Biochemist: Our target is a bacterial thioesterase domain-containing protein. Thioesterases cleave thioester bonds, and the sequence here may be one domain of a longer chain. The binder is a nanobody of 112 residues. Numbering simply counts along each chain, with no antibody scheme.
Target sequence: MNKSQLLKLTAENELMRFLGIEILEAGAERVVLTMEVTPKVHQYAGIMNGGVSLYLCETAASVGVVANADLGRVTPVGIEINANHLRAVSKGRLTVVATPLYPGRTLNVWQIEITNEKGKLICTSRCTVLLQNRPAYPMYSRDE
Starting nanobody: EVQLVESGGGLVQAGGSLRLSCVASGIKVRLTVMAWYRQPPGNERDWVATIDSKSKSYADSVKGRFTVSRDNAKNTLYLQMNSLEPEDTATYYCWDQVRKIWGQGTLVTVSS

Predicted structure:
């Protein structure tokens, strides 16, 4: 399975489809996702659950790592994410932008910002991904 | 290098219509999130409309009167402004929300 097929499978994953997340850009220097805020992501008070923001941020970072990594040699594993929730949102479309902060050989650190349709900052996040020195799964174990 | 160049501003009478254009280079408008903002004289920039691959959204003050659209072949964003009011007088800016890049602005003056 090549990177393009893996990104397609990521976009077509059931949780991605359920949440309505679209991947607009998936490259080494930037990942862009969009999502509509609907009642399925609301918490009890009618605003988006902060955990959905973290899901978006971790997904964006993971896509960025996949776009950059040799999955025949390494397995990316998320090991830490942090976020600050800066503005509530109950409706409208979100834009998620992830950029590499530290694109290292063993550790990848990505920064992520989520903005609403008015361009206001909803969430800022940093996600750390460890590149373990083994193939991601059998179809990527490759030098054979 | 990303550049956004607006055009189509001018003087128009209240009740009239005007179409603004924003020609992009260095990006494809279909692959990003684009917006229009406006800055009335002596005031802050205000959000007007946003468009992406799936949706369009509008400020309450312009909903029903303004339409954002894009022509992907011409790599151009448009703002169709109908039923213009003097309160719509502003410099209008094109914005790439992903890259945080502004155009230079185009002045719209609506006379009573």
């Amino acid at each position: 399975m090549n990177k393009s097929q893996l990104l397609k499978l990521t976009a077509e994953n059931e949780l991605m489809r359920f949440l309505g997340i679209e991947i607009l850009e998936a490259g080494a220097e930037r990942v862009v996702l969009t999502m509509e805020v609907t009642p399925k992501v609301h918490q009890y008070a009618g605003i988006m659950n902060g955990g959905v923001s973290l899901y978006l941020c971790e997904t964006a970072a993971s896509v960025g790592v996949v776009a950059n990594a040799d999955l025949g040699r390494v397995t990316p594993v998320g090991i830490e994410i942090n976020a600050n929730h800066l503005r509530a949102v109950s409706k409208g479309r979100l834009t998620v932008v992830a950029t590499p902060l530290y694109p290292g050989r063993t550790l990848n650190v990505w920064q992520i910002e989520i903005t609403n349709e008015k361009g206001k900052l909803i969430c800022t996040s940093r996600c750390t991904v460890l590149l373990q020195n083994r193939p991601a799964y059998p179809m990527y174990s490759r030098d054979e | 290098e990303v550049q956004l160049v607006e055009s189509g501003g001018g003087l128009v009478q209240a009740g009239g219509s005007l179409r603004l254009s924003c020609v992009a280079s260095g990006i494809k408008v279909r692959l990003t999130v684009m917006a229009w903002y406006r800055q009335p004289p002596g005031n802050e920039r205000d959000w007007v409309a946003t468009i992406d691959s799936k949706s369009k959204s509008y400020a309450d003050s312009v909903k029903g009167r303004f339409t954002v659209s894009r022509d992907n072949a011409k790599n151009t964003l448009y703002l169709q402004m109908n039923s213009l009011e003097p309160e719509d007088t502003a410099t209008y800016y094109c914005w790439d929300q992903v890259r945080k890049i502004w155009g230079q602005g185009t002045l719209v003056t609506v006379s009573s």
Where on the target does it sit?

Structural biologist: Mostly on a face made of strands, with loops at one edge. The strands offer target residues E22, L24, E25, R30, V32, T34, R93, T95, V97, E113 and T115; the loops add G92, N116, E117, K118 and G119. So acids, arginines and a greasy strip lie side by side. One caution: every pose and verdict here is a model's computed opinion of the interface, and nothing has been measured at the bench.

Biochemist: Then the starting nanobody is our first parent sequence. Round 1 is a swap in CDR3, R99G, which trades a long, positive side chain for none at all. What happens?

Structural biologist: It is disfavored by the calculation, so the parent sequence stays. R99 forms a salt bridge with target E25 and packs against target R30, despite the like charge there. G99 only grazes R30, although neighboring V98 now packs on it. Losing the charge partner of E25 is the likely cost, since glycine has nothing to offer an acid.

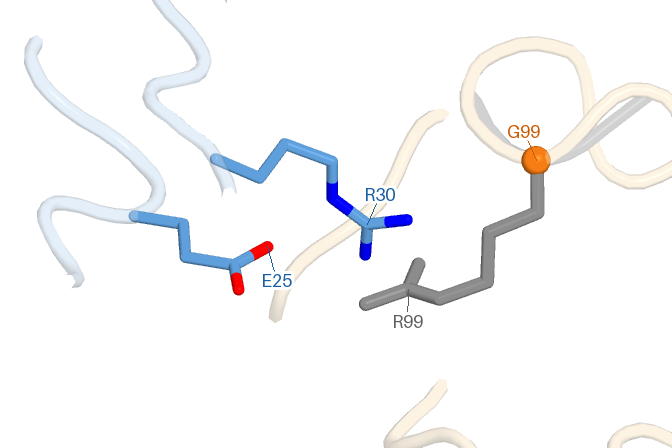
R99G in close-up, with the old side chain in gray, the new one in orange and target residues E25 and R30 in blue. Throughout, dashed lines are the polar contacts of just the one model drawn; the text follows the consensus of the predictions, so the two can differ.

Biochemist: Round 2 moves to CDR1 with V33D, a negative charge in place of a small greasy side chain.

Structural biologist: Strongly disfavored by the calculation. In the parent sequence, V33 packs on target T95. With D33 the model can't settle on a reliable arrangement, so there are no new contacts to read. A plausible reason is that a charged group is costly to bury where a nonpolar one was packed. V33 stays.

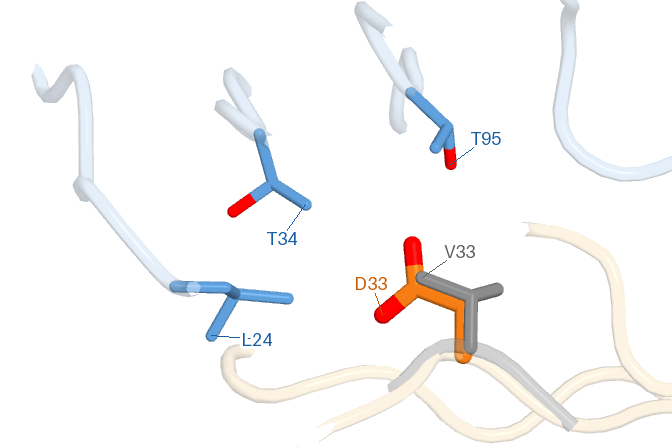
V33D laid onto the earlier design's pose, near target residues L24, T34 and T95.

Biochemist: Round 3 makes two swaps together: L31K in CDR1 and R99Q in CDR3. Glutamine keeps some length and polarity at 99, but no charge.

Structural biologist: The pair is disfavored by the calculation, and neither swap is kept. Position 31 makes only slight contact with target L24, as leucine or as lysine. At 99, the salt bridge with E25 disappears and Q99 just brushes R30. The lost charge pairing probably matters, as it may with glycine, but L31K comes along too, so the blame can't be assigned cleanly.

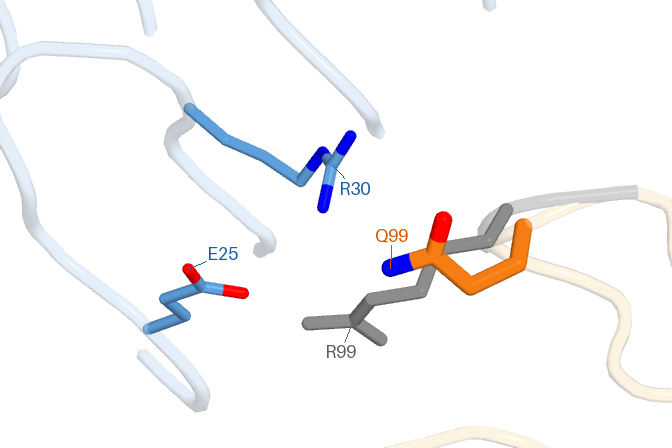
R99Q in close-up, with target residues E25 and R30.

Biochemist: Round 4 turns to CDR2, with D52E and S55L. The first keeps the negative charge on a longer side chain; the second replaces a small polar residue with a larger greasy one.

Structural biologist: Together they are strongly disfavored by the calculation. D52 packs on target R93 and forms a salt bridge with it, while S55 lightly touches the same arginine. The variant's pose is too uncertain to show what replaces those contacts. Both new side chains are bigger, so crowding around R93 is possible, but the two effects can't be separated. D52 and S55 remain.

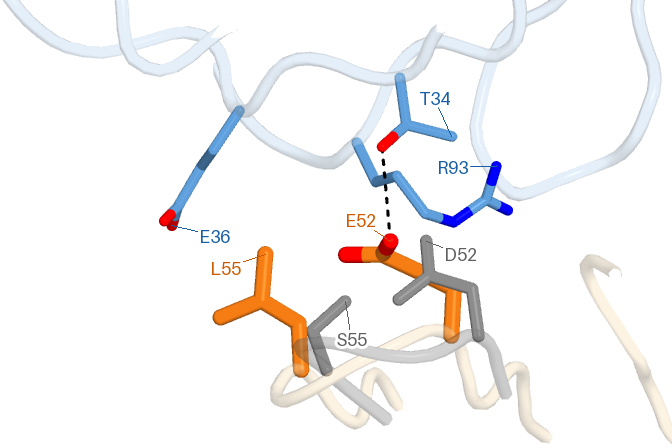
D52E and S55L in close-up, with target residues T34, E36 and R93.

Biochemist: Round 5 stays in CDR2: S53F brings in a large aromatic ring, and S57V exchanges a hydroxyl for a small branched greasy group.

Structural biologist: Disfavored by the calculation, so both serines stay. S53 hydrogen-bonds to target E22; F53 packs on target L24 instead. V57 still packs on target E117, as S57 does. Nearby, K54 gains a salt bridge with E22 but comes close to the like charge of R93, and W47 loses its packing on E117. Trading a polar contact for a bulky greasy one may not pay here, though the valine could also contribute.

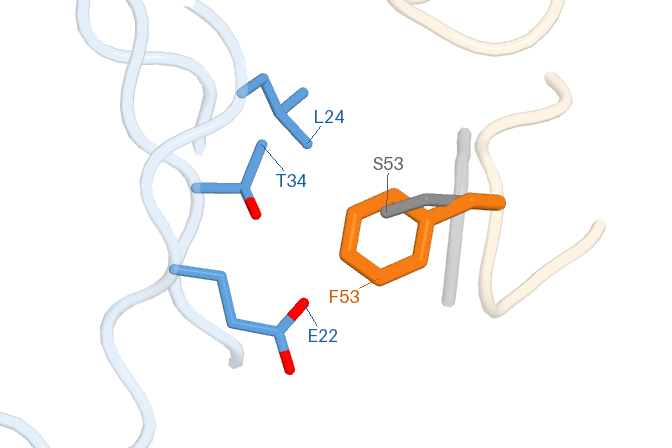
S53F in close-up, with target residues E22, L24 and T34.

Biochemist: Round 6 pairs T32S in CDR1 with T50H in CDR2. Serine is a slightly smaller threonine, while histidine is a much larger, ringed side chain.

Structural biologist: This pair is favored by the calculation, and S32 and H50 both enter the parent sequence. T50 hydrogen-bonds to the backbone of target E117. H50 gives that up and packs on both R93 and E117. Around it, S55 now packs on R93, and S57 exchanges packing on E117 for a hydrogen bond to it. Position 32 barely meets L24 before or after. The broader reach of histidine is the likelier source of the gain, but no variant tests it alone.

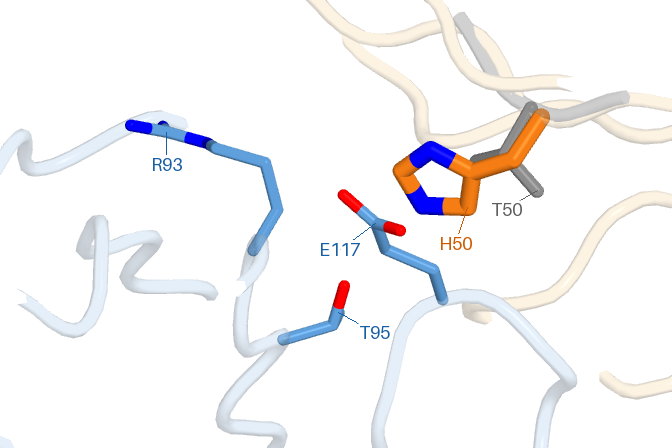
T50H in close-up, with target residues R93, T95 and E117.

Biochemist: With S32 and H50 in place, round 7 is one CDR3 swap, Q97T. It stays polar but gets shorter.

Structural biologist: It is strongly disfavored by the calculation. Q97 hydrogen-bonds to target T115 and to the backbone of target N116. T97 makes neither bond and merely packs on T95. The disturbance spreads: V33 loses T95, while H50 and S55 lose R93, against one gain, K54 packing on E22. Threonine is probably too short to do glutamine's job. Q97 stays.

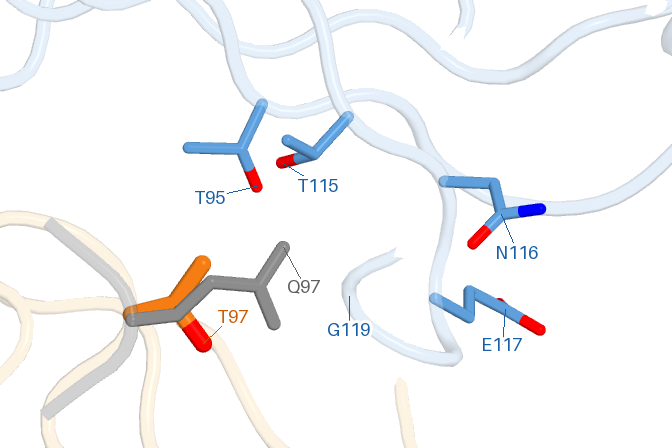
Q97T in close-up, with target residues T95, T115, N116, E117 and G119.

Biochemist: Round 8 combines S53F in CDR2 with V98I in CDR3, the second adding just one carbon to a greasy side chain.

Structural biologist: Strongly disfavored by the calculation, and neither is carried forward. I98 packs on target V32 just as V98 does. F53 replaces the hydrogen bond to E22 with packing on E22 and L24, and K54 gains a salt bridge with E22 while nearing R93. Elsewhere V33 lets go of T95, and H50 and S55 let go of R93. Those losses fit the verdict, but the contacts don't say which swap causes them.

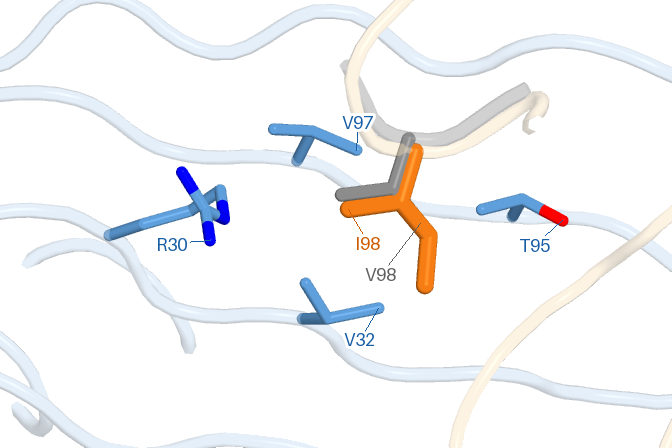
V98I in close-up, with target residues R30, V32, V97 and T95.

Biochemist: Round 9 has L31W in CDR1 alongside R99G in CDR3, so a big aromatic arrives as an arginine leaves.

Structural biologist: The calculation disfavors the pair. W31 touches L24 as faintly as L31 does. At 99, the salt bridge with E25 goes, and glycine holds no lasting contact with the target. K54 does pick up E22, and W95 packs on target G119, but W47 loses packing on E117 and S55 loses R93. Missing charge opposite E25 is again a reasonable suspect, and the tryptophan shows no contact that would make up for it. L31 and R99 stay.

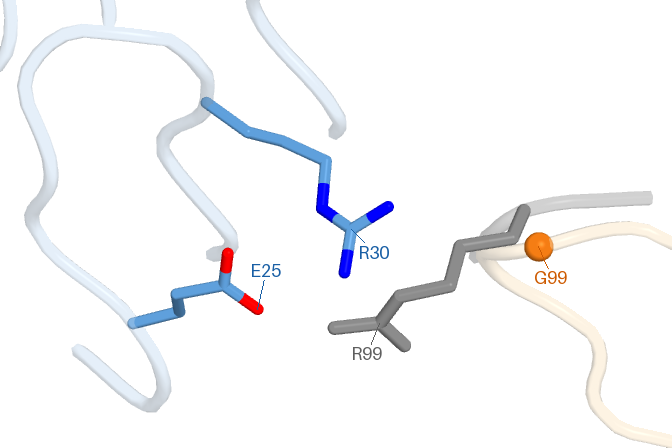
R99G in close-up, with target residues E25 and R30.

Biochemist: Round 10 puts aromatics in two places at once: V33Y in CDR1 and Q97F in CDR3.

Structural biologist: Strongly disfavored by the calculation. The parent sequence has V33 packed on T95 and Q97 hydrogen-bonded to T115 and the backbone of N116. The model offers no dependable placement for the double variant. Phenylalanine's side chain can't hydrogen-bond as glutamine's does, which may hurt, and tyrosine is far bulkier than valine. Which matters more is unknown, so both original residues remain.

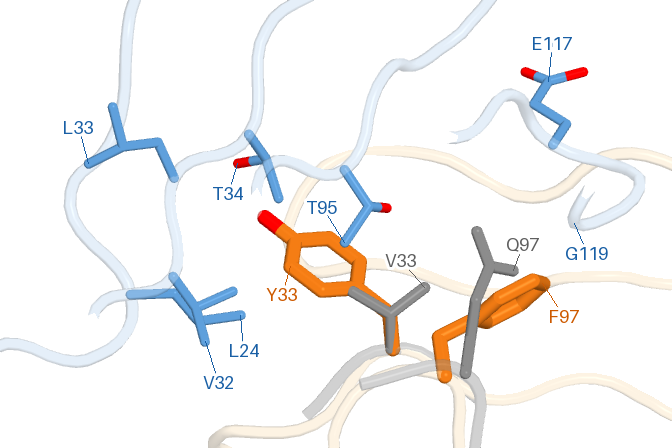
V33Y and Q97F laid onto the earlier design's pose, among target residues L24, V32, L33, T34, T95, E117 and G119.

Biochemist: Round 11 tries S57H in CDR2 with Q97Y in CDR3. Unlike phenylalanine, tyrosine carries a hydroxyl.

Structural biologist: This one is strongly disfavored by the calculation too. S57 hydrogen-bonds to E117, and Q97 has its bonds to T115 and N116. The variant's interface can't be placed with any assurance, so whether either new side chain finds a partner is unclear. Both are much larger than what they replace, and poor fit is a fair guess. S57 and Q97 are kept.

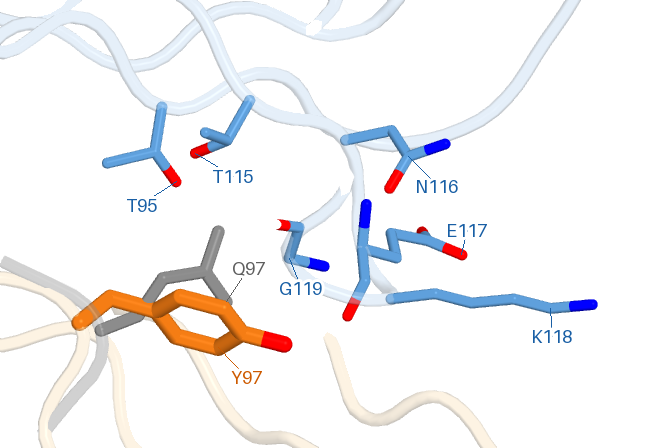
Q97Y laid onto the earlier design's pose, with target residues T95, T115, N116, E117, K118 and G119.

Biochemist: Round 12 takes two neighbors in CDR2: K56E, which reverses a charge, and S57L, which swaps a small polar residue for a greasy one.

Structural biologist: Favored by the calculation, so E56 and L57 join the parent sequence. L57 gives up the hydrogen bond to E117 but packs on both G92 and E117. S55 loses its packing on R93. Position 56 has no steady target contact as lysine or glutamate, so the contacts don't reveal what its charge does. Leucine's larger nonpolar surface plausibly helps, yet the two swaps arrive together and share the credit.

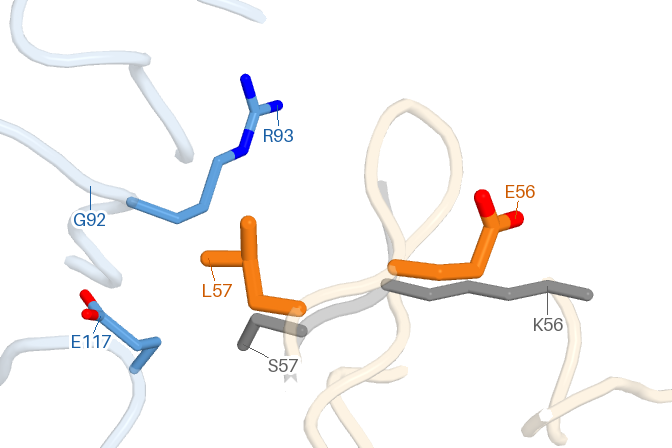
K56E and S57L in close-up, with target residues G92, R93 and E117.

Biochemist: Round 13 is a lone CDR1 swap, S32F, at a position already changed once.

Structural biologist: It is disfavored by the calculation, and S32 stays. S32 only skims L24, and F32 has no steady contact with the target at all. Oddly, other contacts appear: W95 packs on G119, and V98 packs on R30 and V97. The contacts therefore don't explain the verdict.

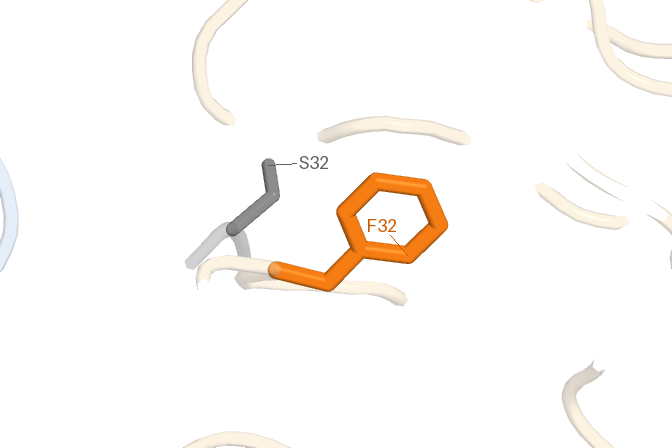
S32F in close-up, where no target residue is close enough to be drawn.

Biochemist: Round 14 joins D52N and S53L in CDR2. Asparagine is nearly the shape of aspartate without the charge, and leucine is greasy.

Structural biologist: Strongly disfavored by the calculation. D52 holds its salt bridge to R93, and S53 its hydrogen bond to E22. No trustworthy pose emerges for the variant. Neutral asparagine can't form that salt bridge, a likely part of the problem, but L53 may share in it. The parent sequence is unchanged.

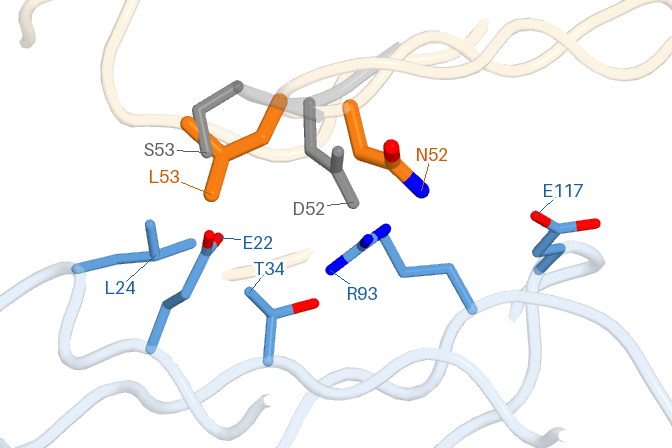
D52N and S53L in close-up, with target residues E22, L24, T34, R93 and E117.

Biochemist: Round 15 is S53P alone, a compact, rigid, nonpolar residue in CDR2.

Structural biologist: It is favored by the calculation, and P53 is carried forward. The hydrogen bond from S53 to E22 is lost, but P53 packs on L24, and K54 swaps its packing on R93 for a salt bridge with E22. W95 also packs on G119, and V98 adds V97. A compact nonpolar side chain seems to suit L24, while E22 keeps a polar partner in K54.

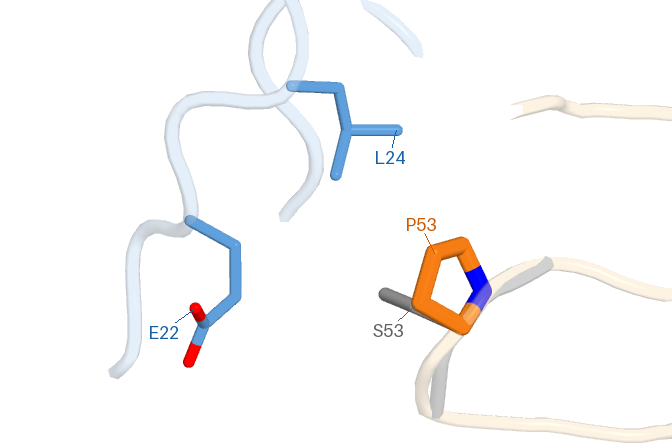
S53P in close-up, with target residues E22 and L24.

Biochemist: No further swaps follow, so which sequence stands as the overall best?

Structural biologist: The round 15 sequence, with T32S, T50H, S53P, K56E and S57L relative to the start. The calculation strongly favors it over the starting nanobody, though real binding remains unknown.
Best sequence: EVQLVESGGGLVQAGGSLRLSCVASGIKVRLSVMAWYRQPPGNERDWVAHIDPKSELYADSVKGRFTVSRDNAKNTLYLQMNSLEPEDTATYYCWDQVRKIWGQGTLVTVSS

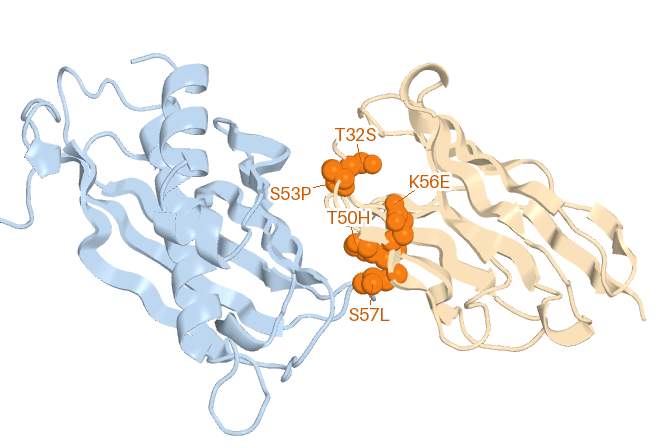
The whole final complex, with the target in pale blue, the nanobody in pale orange and the side chains that differ from the start as orange spheres.

Biochemist: What, then, does this target want from a binder?

Structural biologist: The predictions favor matched charges at the rim. Keep a positive side chain at 99 for target E25, and aspartate at 52 for R93; even glutamate fares badly there, though only alongside S55L. K100 pairs with target E113 throughout but is never tested. At 97, keep glutamine: threonine fails alone, and phenylalanine and tyrosine fail in pairs.

The middle wants modest nonpolar groups. V33 suits T95, where aspartate is clearly unwelcome, and V98 suits V32 and V97, with isoleucine tried only beside S53F. In CDR2, histidine at 50 and leucine at 57 look useful for covering E117 and its neighbors, though each arrives with a partner. Proline at 53 is the cleanest gain, whereas phenylalanine and leucine there appear only in disfavored pairs. Avoid phenylalanine at 32, and don't judge a swap by its new contacts alone: several disfavored variants gain some.